User: What is the target, and where does the binder sit?

Target sequence: MELKAVKFSYYLHDDLVPPNVTAVLVAGAGGSLTGQSSLGNIIVFDSFLRKTSSNASALIGHGSGEIVTLNDPVERFITFVHDITISGYSGTISASGRFNFTAPSWELGINSGTGSFRGARGYFTASMISLNPSFPILNRLADLFLRLRLLRAIGFSSVGIVVP

Starting minibinder, 66 residues: MTDEEERNRLILRALDLIQRFKADPGDREVKRQLIAHLKEALSKPHLFAPFQRNFLREALEEVEAA

Here is the predicted structure of the unmutated complex.
Amino acid sequence: MELKAVKFSYYLHDDLVPPNVTAVLVAGAGGSLTGQSSLGNIIVFDSFLRKTSSNASALIGHGSGEIVTLNDPVERFITFVHDITISGYSGTISASGRFNFTAPSWELGINSGTGSFRGARGYFTASMISLNPSFPILNRLADLFLRLRLLRAIGFSSVGIVVP
Amino acid sequence: MTDEEERNRLILRALDLIQRFKADPGDREVKRQLIAHLKEALSKPHLFAPFQRNFLREALEEVEAA
Repeated sequence: MELKAVKFSYYLHDDLVPPNVTAVLVAGAGGSLTGQSSLGNIIVFDSFLRKTSSNASALIGHGSGEIVTLNDPVERFITFVHDITISGYSGTISASGRFNFTAPSWELGINSGTGSFRGARGYFTASMISLNPSFPILNRLADLFLRLRLLRAIGFSSVGIVVP
Repeated sequence: MTDEEERNRLILRALDLIQRFKADPGDREVKRQLIAHLKEALSKPHLFAPFQRNFLREALEEVEAA
């Protein structure tokens, strides 16, 4: 069995200026996103994935999911899918986990993948690369370092891709 | 207190004060507290990643211009 380590770097971009927002707060008890009682806010996002931190850089896919605030005000739970085409690979990657949003970076485990990412194992190393000062919690760009350990997939169907 | 704990507290309070200021920009006491807090956080740059320092600096510039 041959294991292939691949690394990708790409950026998640949000736009919080109406009418075409990429993230919304859809639930909350009226409490602060950072306050004493932060548990129970839910943010849904459907964000652009791009090659660089520039919002003019090539669109390579979409990342969608949700972020939940937890009882510890620095902690979040996130679950998401990245639908991405990058460096000749195309498919989806799902991931979830808890993280401290005030940390310089954090790691999230990959749950599953489809297409080029079928059977992939690995993790994201992620961080925020900027915050919108007017929307510090809800408006974020992320510098996601995606590391996948891909096993050679042998599938029958119209896919004739030879493992690189 | 560890550097991680101090970073957490500094960022959480900055975010709380920013939200309070945006909700009532005429509240002079909240504005004063926010400016003082951002200056304190920026005096300890070793606690933060570059993007966090940029966030704190941009926030200070914005509140001082308001």

Expert: The target is a dirigent protein from Marchantia polymorpha. Binder helices 1 and 3 rest against its loops around T34, V74, T102 and L131. The structures are modeled, so every binding effect is a prediction rather than a measurement.

User: Binder E58 grazes target P133, and binder E62 hydrogen-bonds to target S134. E58I/E62T would be predicted to impair recognition. True?

Expert: True, predicted recognition is impaired. The mutant cannot be placed reliably on the target, so contacts offer no explanation. The starting sequence remains the working design, the one each mutant is built on and compared with.

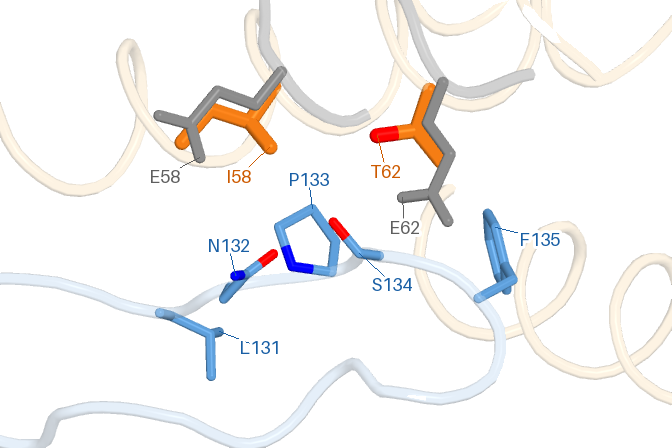
E58I/E62T near target P133 and S134, with old side chains gray, new ones orange and target residues blue. These views use one predicted model apiece and draw its polar contacts as dashes; the discussion ignores those that don't recur across predictions.

User: Binder L15 rests against target T34, F101 and P136, and binder F55 against target L131 and P133. What happens to predicted affinity with L15I/F55Q?

Expert: Predicted affinity falls, and the binding geometry is uncertain. Reshaping one hydrophobic contact while making another polar may loosen the fit.

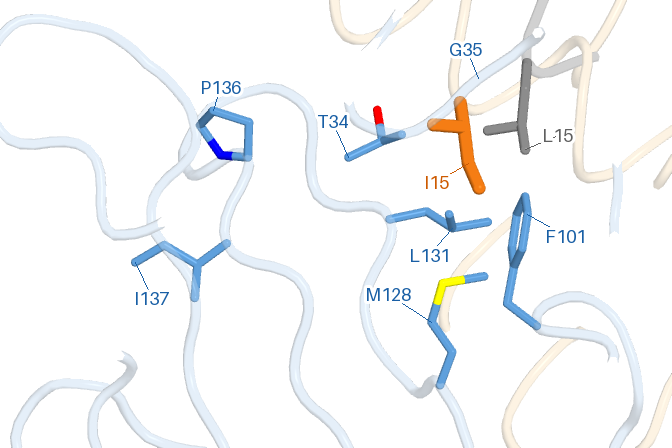
L15I near target T34, F101 and P136.

User: L15V/Q52F changes that same leucine and binder Q52, which hydrogen-bonds to the target's T102 backbone. By your best estimate, does it strengthen, weaken or preserve binding?

Expert: Weakens, by this estimate, with no dependable model of the complex. Valine's shorter reach and phenylalanine's inability to make that bond could each contribute.

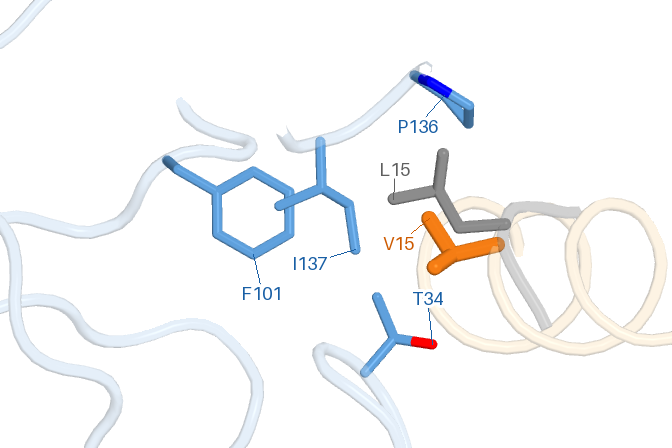
L15V, overlaid on the working design's pose, near target T34, F101 and P136.

User: Might F55M, replacing the binder's ring beside target L131 and P133, be expected to bind more poorly?

Expert: No; it is expected to bind better. M55 lies along target M128, I129, S130 and L131, perhaps because a flexible hydrophobic chain follows this loop better than a rigid ring. Binder R7, I18 and L12 also gain contacts, while binder F51 leaves target M128. F55M joins the working design.

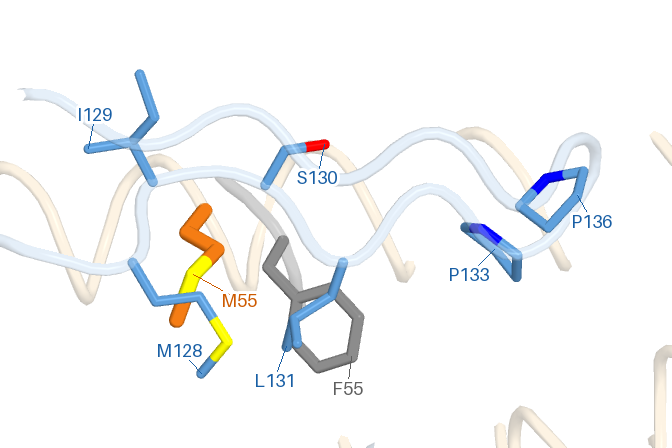
F55M beside target M128 through L131.

User: Binder I18 touches target L131 and P133, while binder Q52 meets target P104 as well as the T102 backbone. Is I18F/Q52F something I'd regret ordering?

Expert: Probably; predicted binding gets far worse, and no reliable placement emerges. Two bulky rings may crowd the interface, and glutamine's hydrogen bond becomes impossible.

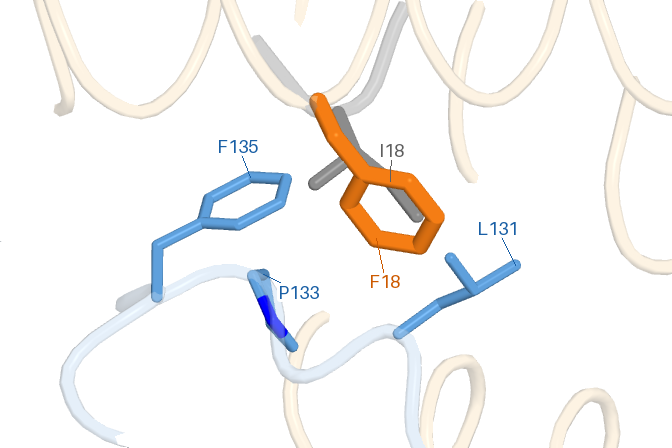
I18F near target L131, P133 and F135.

User: Binder N8 touches target V74 and hydrogen-bonds to N100 and T102; binder E62 touches target P133 and bonds to S134. N8D/E62Q would impair modeled recognition. True?

Expert: Not true; modeled recognition stays about steady. D8 keeps both bonding partners, and Q62 bonds to the target's S134 backbone, so these similarly shaped residues seem to do the same jobs. Neither is carried forward.

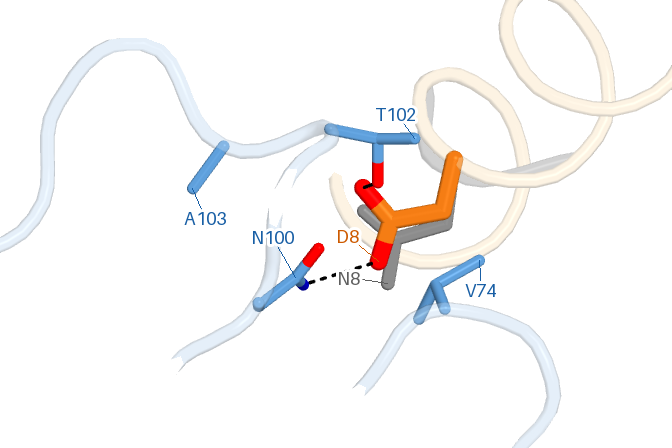
N8D near target V74, N100 and T102.

User: Binder F21 only brushes target P133, and binder A59 sits against target L131 and P133. What happens to computed affinity with F21W/A59I?

Expert: Computed affinity falls sharply, leaving the pose uncertain. Isoleucine may not fit where alanine does, or tryptophan may disturb the binder's own packing.

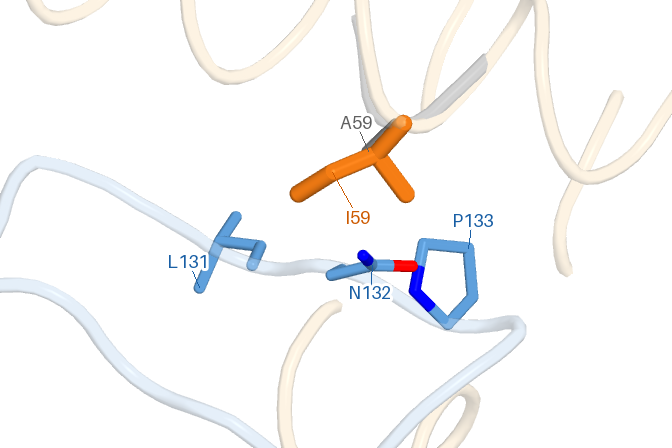
A59I, overlaid on the working design's pose, near target L131 and P133.

User: Binder L12 nestles among target G35, Q36, P73 and V74, and binder Q52 bonds to the target's T102 backbone. What is your binding estimate for L12A/Q52V?

Expert: Much weaker, by this estimate, with no trustworthy pose. Shortening both side chains plausibly sacrifices a hydrophobic anchor and a polar one together.

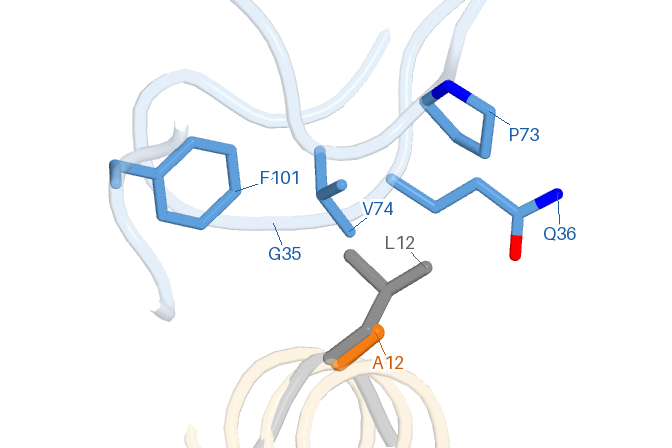
L12A, overlaid on the working design's pose, near target G35, Q36, P73 and V74.

User: Binder D16 touches target Q36, and binder A59 faces target L131 and P133. Might D16Q/A59L be expected to bind more poorly?

Expert: Yes, far poorer binding is expected, and the complex is unresolved. Both mutants that enlarge A59 fare badly, suggesting limited room, though each carries a second replacement.

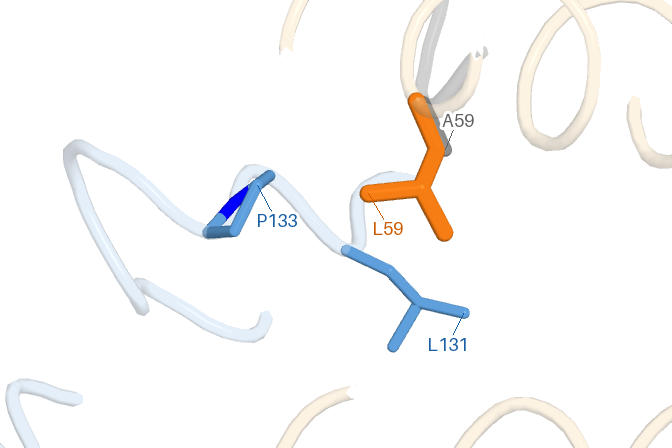
A59L near target L131 and P133.

User: Binder N8 hydrogen-bonds to target N100 and T102, and binder Q19 to target S32. Would I regret ordering N8G/Q19E?

Expert: No, predicted binding improves, and both replacements enter the working design. E19 keeps target S32 and adds a bond to the L33 backbone, while G8 gives up asparagine's bonds. A carboxylate suits a loop's exposed backbone NH groups and may outweigh that loss, but the two effects are not separated.

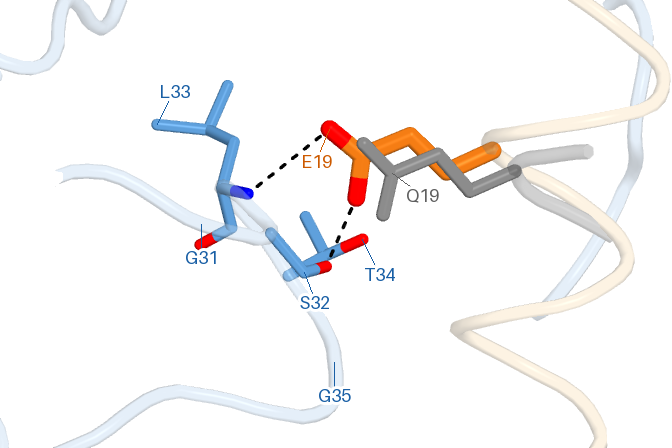
Q19E near target S32, L33 and T34.

User: Binder K22 contacts target P133, and binder F51 contacts target P104, S127 and I129. K22N/F51H would impair predicted recognition. True?

Expert: Not true; predicted recognition improves, and both are kept. N22 still touches target P133. H51 hydrogen-bonds to the target's P104 backbone, and binder Q52 gains a bond to the target's A103 backbone. These bonds may outweigh contacts lost by binder L15 and D16, although neither replacement earns the credit alone.

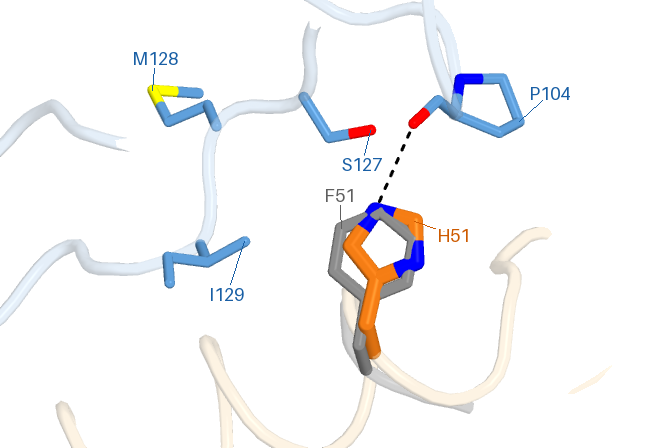
F51H near target P104, S127 and I129.

User: Binder I11 leans on target T102. What happens to modeled affinity when I11D is introduced?

Expert: Modeled affinity falls steeply. D11 still touches target T102, but binder L12 loses target G35 and Q36, and binder E19 loses its bond to target L33. Partly burying a charge is probably costly and may shift helix 1.

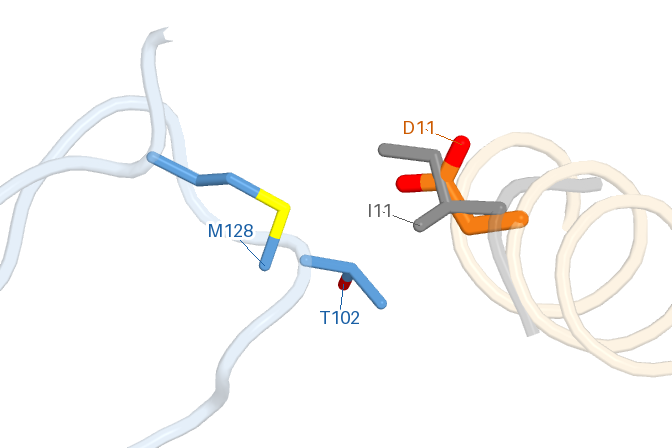
I11D near target T102 and M128.

User: Binder Q52 bonds to the target backbone at T102 and A103 and touches P104. Would you estimate that Q52N strengthens, weakens or preserves binding?

Expert: Weakens, by this estimate. N52 makes neither bond and only skims target P104 and M128. It offers the same amide on a chain one carbon shorter, so reach appears to matter.

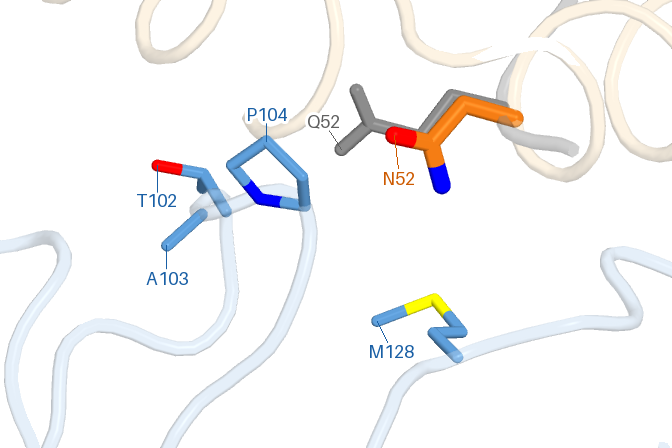
Q52N near target T102, A103 and P104.

User: Binder E19 hydrogen-bonds to target S32 and the backbone of L33 and T34. Might E19D be expected to bind more poorly?

Expert: No; expected binding is similar. D19 bonds to target S32 and T34, suggesting that this loop accommodates a carboxylate at either length. The working design keeps E19.

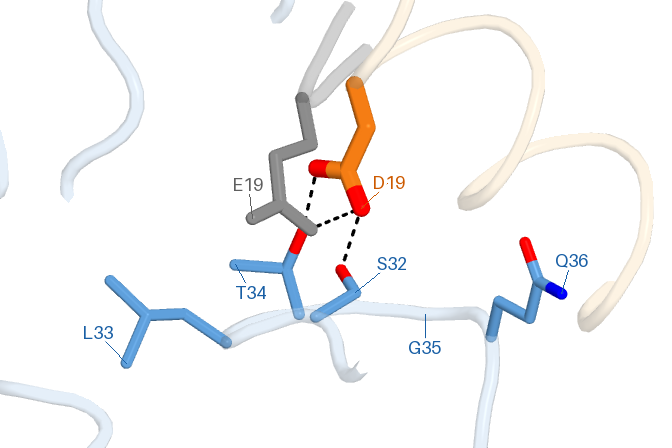
E19D near target S32, L33 and T34.

User: Binder N22 lies against target P133. Is N22M an order I'd regret?

Expert: Not really; predicted binding is essentially unchanged. M22 hardly reaches that proline, so this contact probably contributes little. N22 stays.

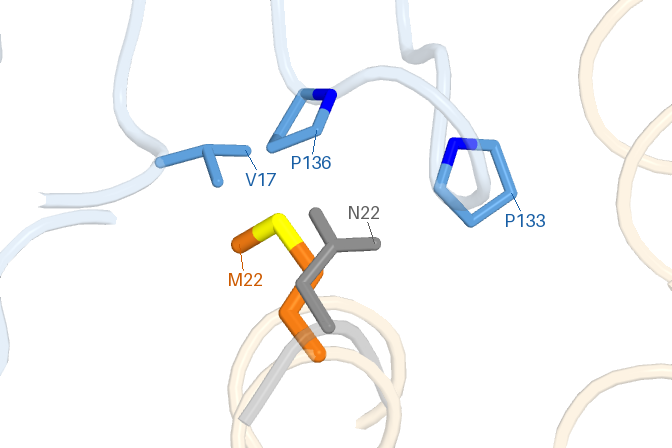
N22M near target V17, P133 and P136.

User: Binder E62 touches target P133 and S134, hydrogen-bonding to the serine. E62V would impair computed recognition. True?

Expert: Not true; computed recognition holds about steady. V62 touches both residues without the bond, and binder L15 regains target T34. The bond seems dispensable, perhaps because water competes for it. E62 stays.

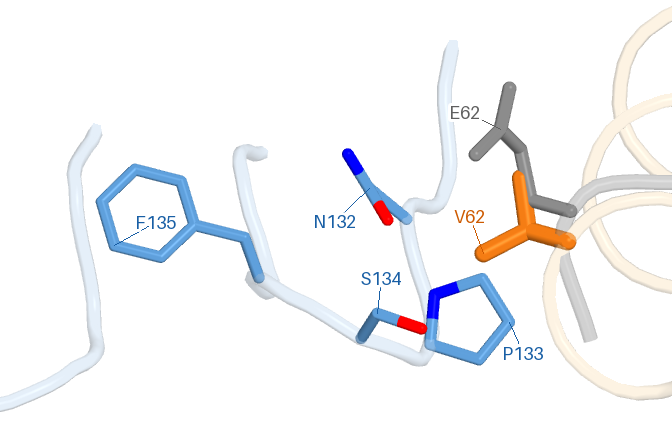
E62V near target P133 and S134.

User: Binder L15 contacts target F101 and L131, and binder Q52 bonds to the target's T102 and A103 backbone. What happens to predicted affinity with L15H/Q52I?

Expert: Predicted affinity drops greatly. H15 touches target T34, F101, M128 and L131, but a polar ring may suit that mostly hydrophobic patch poorly. I52 makes neither backbone bond, and binder R7 loses target T102 and P104. Either replacement could be responsible.

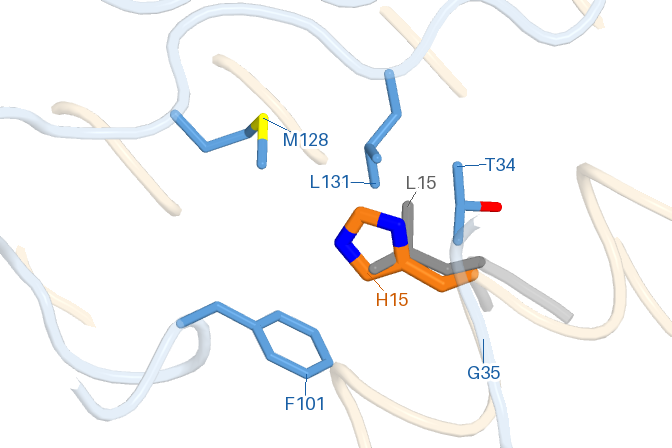
L15H near target T34, F101, M128 and L131.

User: Which design comes out best overall?

Expert: The one carrying N8G/Q19E/K22N/F51H/F55M, which is predicted to bind far better than the start and has a confidently modeled interface.

Its sequence: MTDEEERGRLILRALDLIERFNADPGDREVKRQLIAHLKEALSKPHLFAPHQRNMLREALEEVEAA

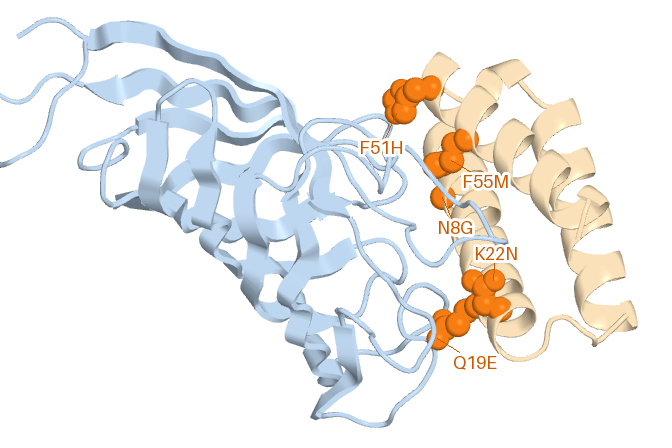
The final complex, with the target pale blue, the binder pale orange and side chains that differ from the start as orange spheres.

User: What does this target want from a binder?

Expert: The predictions favor hydrophobic packing combined with hydrogen bonds to the target's loop backbones. On binder helix 1, that means nonpolar I11, L12, L15 and I18, with an acidic residue of either length at 19 facing target S32 through T34. On helix 3, they favor flexible M55 along target M128 through L131, Q52 long enough to reach the target's T102 and A103 backbone, H51 beside target P104, and probably a small residue at 59. Binder positions 22 and 62 tolerate some change.

The predictions argue against putting aspartate at binder position 11 or shortening Q52. Less certainly, since these replacements come only in pairs, they also disfavor a hydrophobic residue at 52, trimming L12, reshaping L15, or enlarging I18 or A59.